# Reading substitutions in a minibinder against EthD

The starting design is a 73-residue minibinder modelled with two helices lying against the EthD protein of Caballeronia cordobensis. Everything here, structures and outcomes alike, is computed rather than measured.

Target sequence: MKATYVKRIGLLRRKAGMSDQEFLDHWLNVHAELGRKLPKLRRYAVNFVDRTRFPQFGWDGFSELWFDSEEDLIASYGSAEANELMADVPNFTTEIAPLVALEFPVVGI

Starting binder sequence: VKSAMEILQRIFQRALRILLFAYKAAKSSGDDDDDADVVTDLAYRLIDLFEKVYIKFHRLNNDDDDDDDRRRQ

A model of the two together, with the target as the first chain:
Amino acid sequence: MKATYVKRIGLLRRKAGMSDQEFLDHWLNVHAELGRKLPKLRRYAVNFVDRTRFPQFGWDGFSELWFDSEEDLIASYGSAEANELMADVPNFTTEIAPLVALEFPVVGI
Amino acid sequence: VKSAMEILQRIFQRALRILLFAYKAAKSSGDDDDDADVVTDLAYRLIDLFEKVYIKFHRLNNDDDDDDDRRRQ
């Protein structure tokens, strides 16, 4: 059985002193624009978590980046575009916890 | 300071290219999937590590510059 995609997920904690609006605005309007330039990227989503409603989760949000394969993910993160993306992370983030998952779509194509 | 980070960026990119080559070789030569899995694990750990290096590097630069009474109350 083969997964449809390999997905990198990055859990983020906002930089100290940022409001919800400042954090999300930078993420969507600056960071995500850098992320869309990654080579071999098939899909890209930003997920904002309201910590007031889910304080036990402990993260402000998470990104999802889809690749066709592990090879494509590794190649993408070795690119100049990935360097620009990673260099922006500390401008709005104080901690990141990344993981990679195999996605098996159950409903939806 | 920027030169040091640029050197680390180049080292990171080169290391990932080497790991990608090793991954392709493990898949192409008929080696079992265990070899490719080890290379993949190393690549993921290197990406994670380097992203955290950006956070630490940025923190050191900004902490030095933000200690001042110039900010409004």

The binder's first helix runs along the target from E71 to M86. Its second sets I47 against the target's Y77 and reaches strand residues R8, I96 and V100. Each design is compared with its parent, the best design up to that point.

## K to R at position 24

Once K becomes R at position 24, the binder is predicted to grip more tightly than its parent. Both side chains form a salt bridge with the target's E71, but arginine's broad charged group may suit it better. The binder's neighboring Y23 also gains a hydrogen bond to the target's E70. This design becomes the parent.

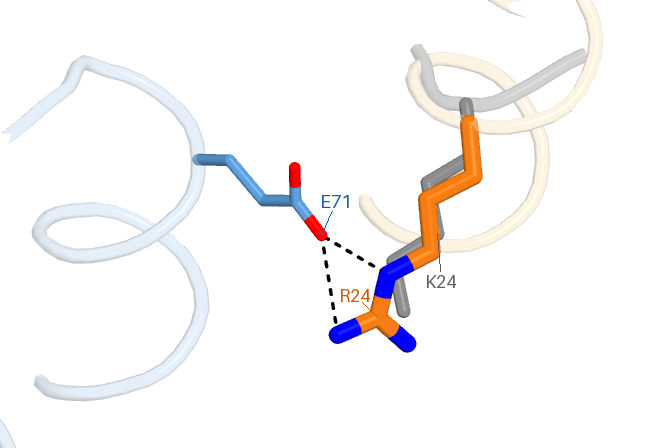
K to R at position 24 beside the target's E71, with the old side chain gray, the new one orange and target residues blue. Dashes in these pictures mark polar contacts in a single prediction; the text follows the consensus of the predictions, so the two can differ.

## L to M at position 20, Y to L at position 44

The predicted effect of this pair on binding is a reduction. M20 trades the target's A75 for E71, while L44 leaves L73 and V100 for E70 and I74. Leucine may be too short to reach the strand, though either substitution could be responsible.

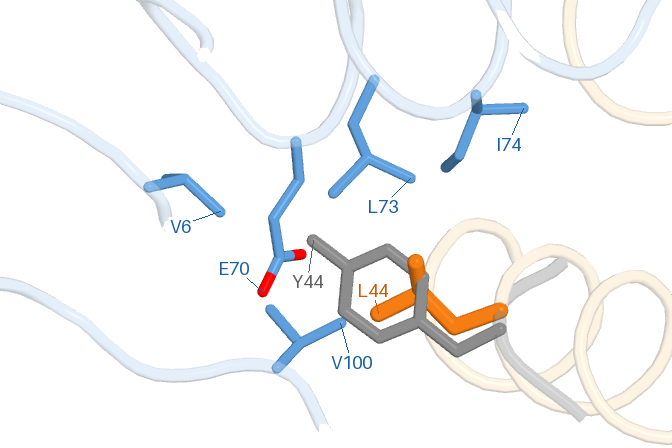
Y to L at position 44, with the target's V6, E70, L73, I74 and V100.

## D to E at position 64

This variant does essentially nothing to predicted binding. Position 64 lies in a binder loop, where neither acid makes steady contact with the target. The parent stays.

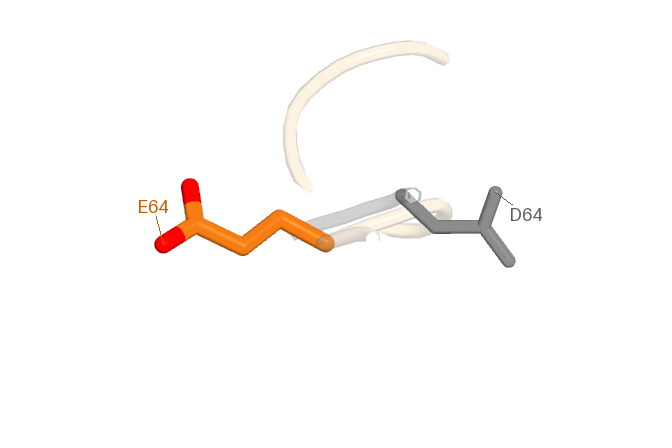
D to E at position 64, with no target residue close enough to draw.

## I to D at position 47

Here the forecast is a large impairment, and the model cannot place the binder reliably. The parent's I47, on the second helix, rests against the target's Y77. Burying a charge beside that ring is probably costly.

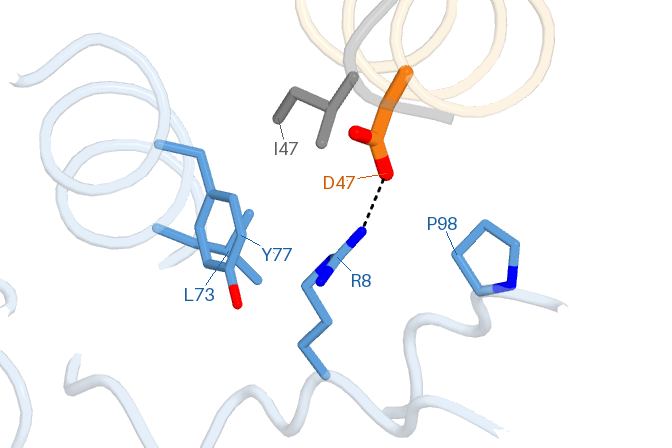
I to D at position 47, with the target's R8, L73, Y77 and P98.

## R to Y at position 24, Y to Q at position 54

With both substitutions, the binder is expected to hold more loosely. Y24 touches the target's E71 but cannot form the salt bridge. Q54 hydrogen-bonds to the target's M86 backbone while giving up A87 and P90. Either loss could matter.

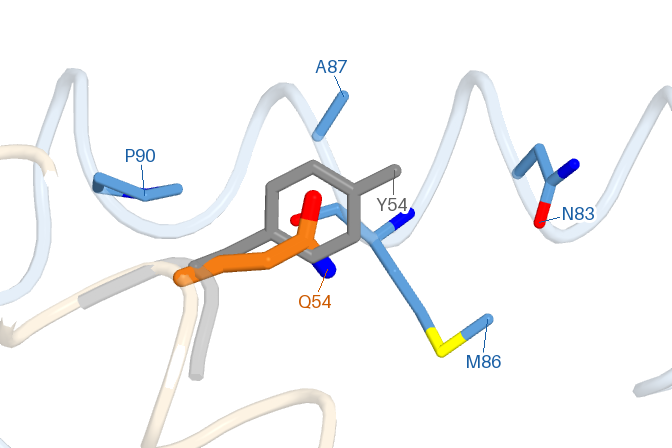
Y to Q at position 54, with the target's N83, M86, A87 and P90.

## R to F at position 24, Y to K at position 44

Judged against the parent, predicted binding falls sharply, and no trustworthy pose emerges. Phenylalanine removes the charge that pairs with the target's E71, and lysine replaces a ring lying on its L73 and V100. Both plausibly hurt, but there are no new contacts to interpret.

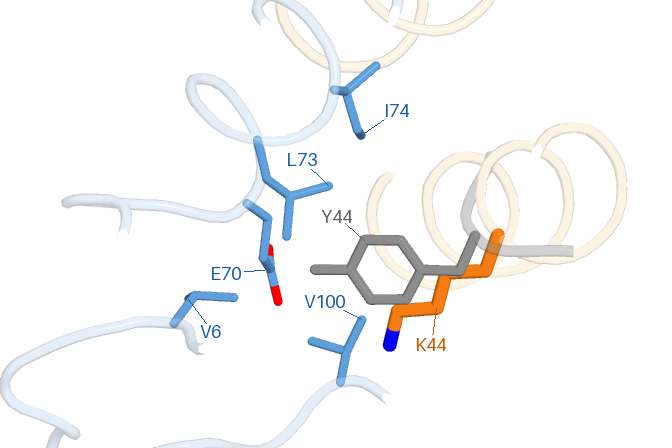
Y to K at position 44, laid onto the parent's pose, with the target's V6, E70, L73, I74 and V100.

## I to S at position 47, F to H at position 50

This variant greatly reduces predicted binding. S47 hydrogen-bonds to the target's R8 but abandons Y77, while H50 keeps phenylalanine's contact with M86. Taken with the aspartate result, this suggests that position 47 needs nonpolar bulk, although H50 may share the blame.

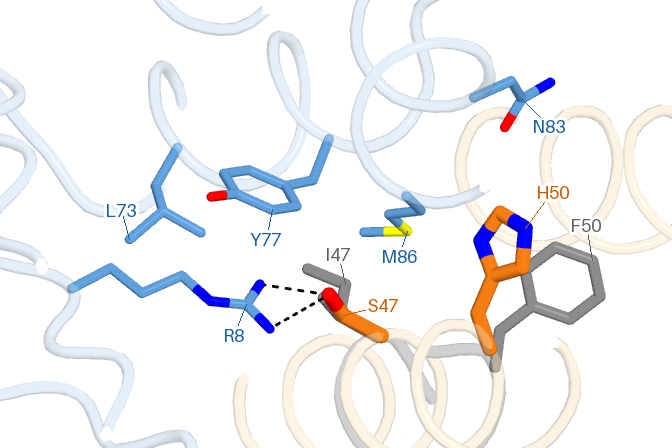
I to S at position 47 and F to H at position 50, with the target's R8, L73, Y77, N83 and M86.

## F to Y at position 12, E to Q at position 51

The computed verdict on this pair is a probable improvement. Y12 keeps its contact with the target's M86 and adds a hydrogen bond to the Y77 backbone. Q51 gives up the salt bridge to R8 but hydrogen-bonds to the M86 backbone, and the binder's H58 gains a bond to the target's N91.

Both new side chains can donate hydrogen bonds that the old ones cannot, which may explain the gain. They carry forward together in the new parent.

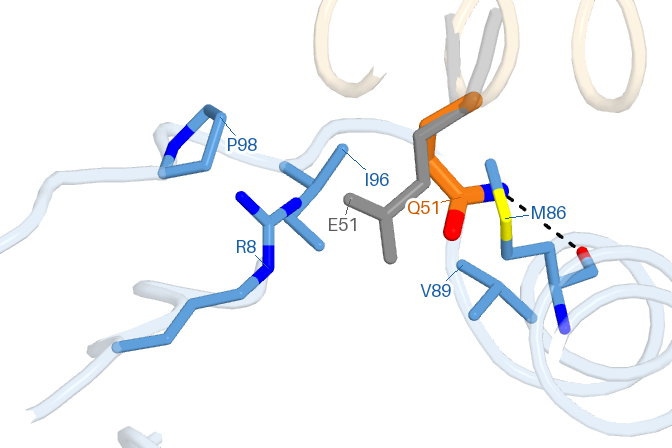
E to Q at position 51, with the target's R8, M86, V89, I96 and P98.

## Y to Q at position 54

With this substitution alone, the binder is predicted to grip about as tightly as its parent, which is retained. Q54 keeps the target's M86 and loses A87, while the binder's I55 picks up V89 and E95. The ring looks dispensable here, hinting that the earlier loss with Q54 came from position 24, albeit in a different parent.

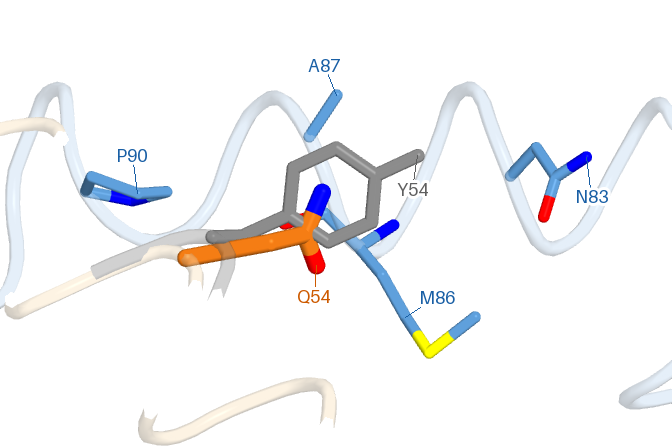
Y to Q at position 54, with the target's N83, M86, A87 and P90.

## Q to I at position 13, L to I at position 20

The modelled effect on binding is neutral, so neither is kept. I13 only grazes the target's G78 and N83, whereas glutamine rests on N83. I20 covers I74 and A75 as leucine does, consistent with a patch that accepts either nonpolar shape.

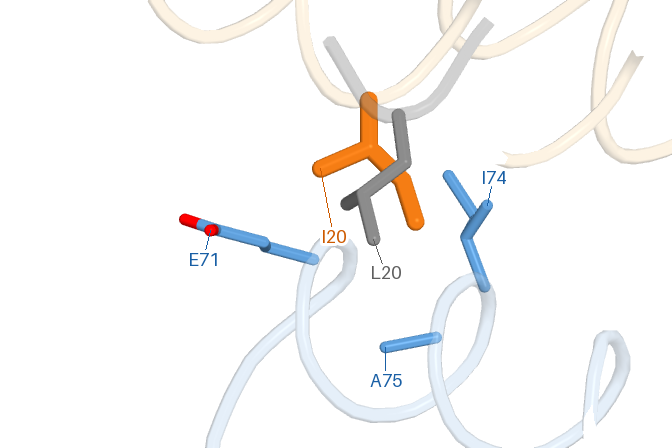
L to I at position 20, with the target's E71, I74 and A75.

## Q to F at position 51, K to M at position 52

This variant leaves predicted binding essentially unchanged, and the parent stands. F51 loses the bond to the target's M86 backbone but extends its packing to R8 and Y77, perhaps an even trade. Position 52 merely brushes the target's I96 either way.

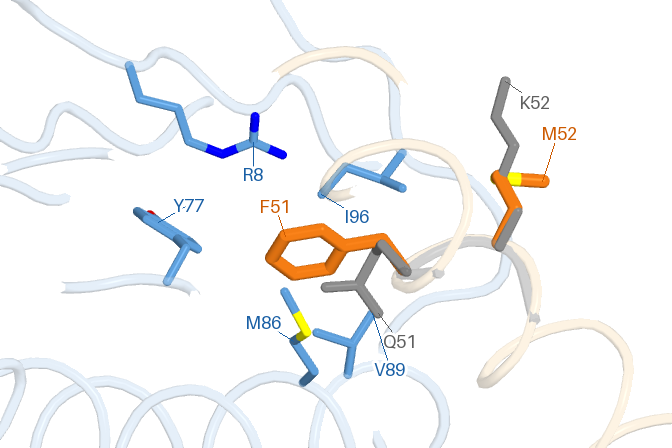
Q to F at position 51 and K to M at position 52, with the target's R8, Y77, M86, V89 and I96.

## D to L at position 48

The prediction is a probable impairment. The parent's D48 forms a salt bridge with the target's R8 and touches P98. Leucine keeps P98 and adds L99, but that apparently fails to repay the lost charge pairing.

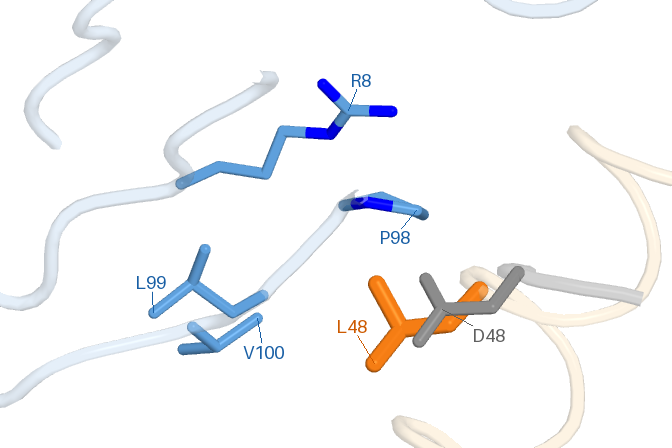
D to L at position 48, with the target's R8, P98, L99 and V100.

## A to Y at position 43

Once tyrosine is in place, the binder is expected to grip far more loosely. Y43 keeps alanine's contact with the target's I74 and hydrogen-bonds to the I74 and G78 backbone. However, the binder's Y12 loses its Y77 bond and M86 contact, and Q13 loses N83. The large ring probably wedges the first helix away.

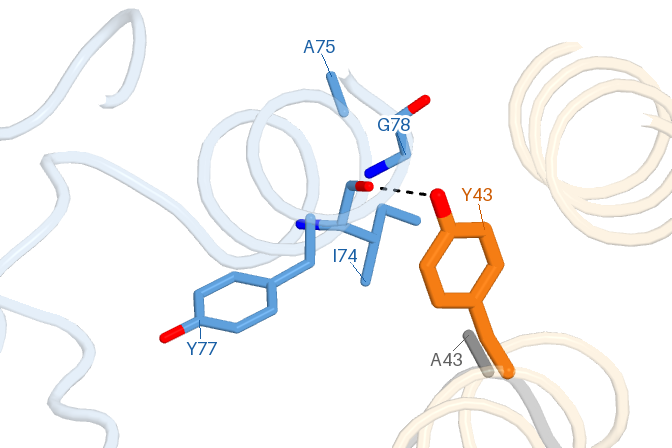
A to Y at position 43, with the target's I74, A75, Y77 and G78.

## L to W at position 20, Y to N at position 23

The computed effect is a large reduction in binding. W20 keeps the target's I74 and A75 and bonds to the E71 backbone. N23 scarcely reaches E71 and loses tyrosine's bond to E70. Crowding by tryptophan, loss of the tyrosine, or both could explain it.

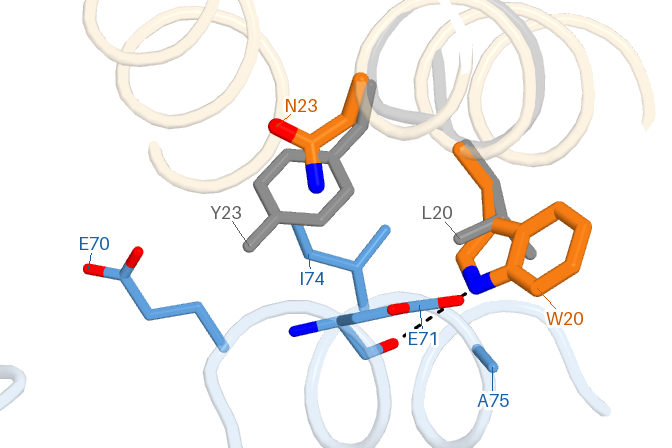
L to W at position 20 and Y to N at position 23, with the target's E70, E71, I74 and A75.

## Y to R at position 44, Y to N at position 54

This variant reduces predicted binding. R44 keeps the target's V100 but loses L73, and N54 keeps M86 but loses A87. Since glutamine is tolerated at 54, position 44 is the likelier cause, though neither substitution is tested alone.

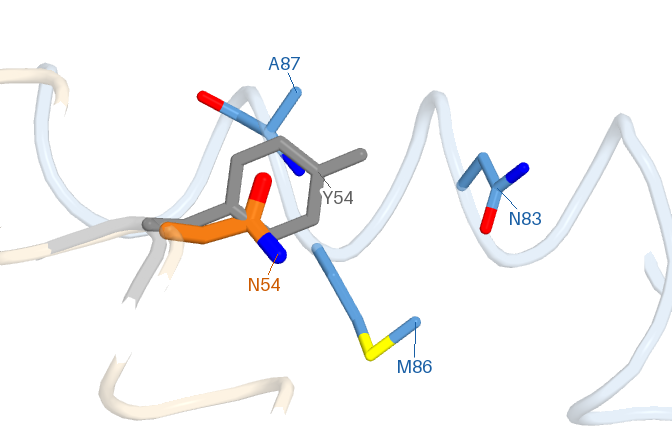
Y to N at position 54, with the target's N83, M86 and A87.

## Q to S at position 9, Q to R at position 13

For this pair, the model indicates a probable improvement. S9 just skims the target's N83, where glutamine has no steady contact. R13 goes beyond its predecessor's N83 contact, hydrogen-bonding to that residue and lying across G78 and S79. The binder's Y12 and Y54 also settle against N83. Arginine's reach is a plausible explanation, but serine may contribute. Both enter the new parent.

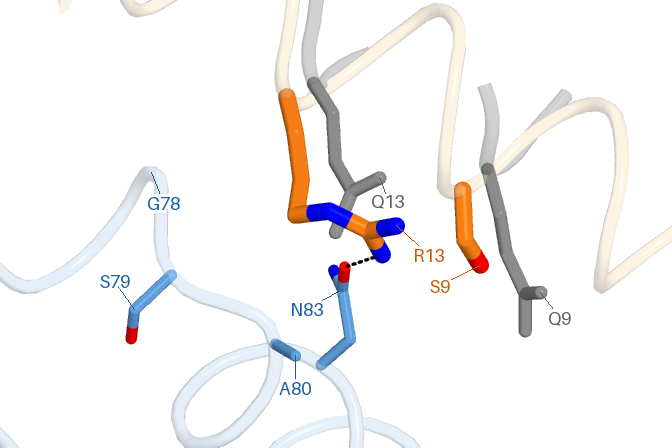
Q to S at position 9 and Q to R at position 13, with the target's G78, S79, A80 and N83.

## Q to H at position 51, Y to Q at position 54

With these substitutions, the predicted grip is far looser. H51 adds the target's I96 but loses the M86 backbone bond, and Q54 gives up N83 and A87. The binder's Y12 also loses N83. Earlier designs tolerate losing that bond or the ring at 54 separately, so the contacts do not fully explain a drop this large.

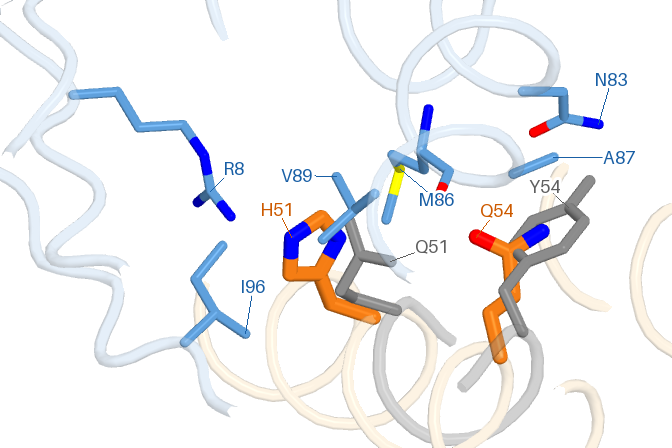
Q to H at position 51 and Y to Q at position 54, with the target's R8, N83, M86, A87, V89 and I96.

## The resulting design

The best design carries S9, Y12, R13, R24 and Q51. It is predicted to bind far better than the start, with a confidently modelled interface.

Final binder sequence: VKSAMEILSRIYRRALRILLFAYRAAKSSGDDDDDADVVTDLAYRLIDLFQKVYIKFHRLNNDDDDDDDRRRQ

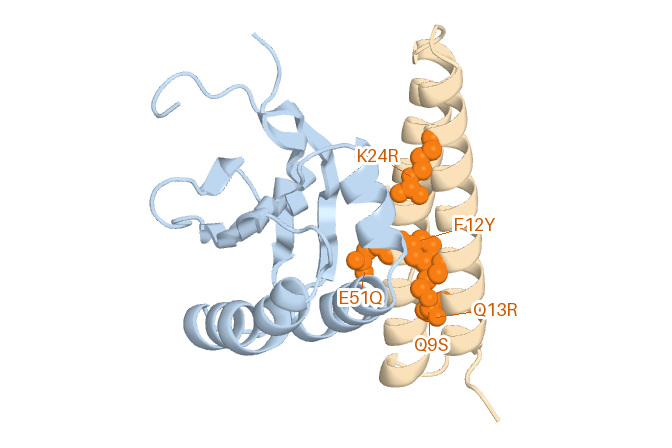
The whole final complex, with the target pale blue, the binder pale orange and side chains that differ from the start as orange spheres.

## What this target wants

The predictions favor a nonpolar center: binder I47 on the target's Y77, a small residue at 43 against I74, and leucine or isoleucine at 20 over I74 and A75. Around it, they favor charge pairs from binder R24 to target E71 and from binder D48 to target R8.

Paired substitutions give less certain support to binder Y12 and Q51 bonding to the target backbone, R13 reaching N83, and tyrosines at 23 and 44. Phenylalanine at 51 and glutamine at 54 are each tolerated in one setting.

The predictions argue against a charged or small polar residue at 47, a bulky ring at 43, losing either salt bridge, and combining W20 with N23 or H51 with Q54.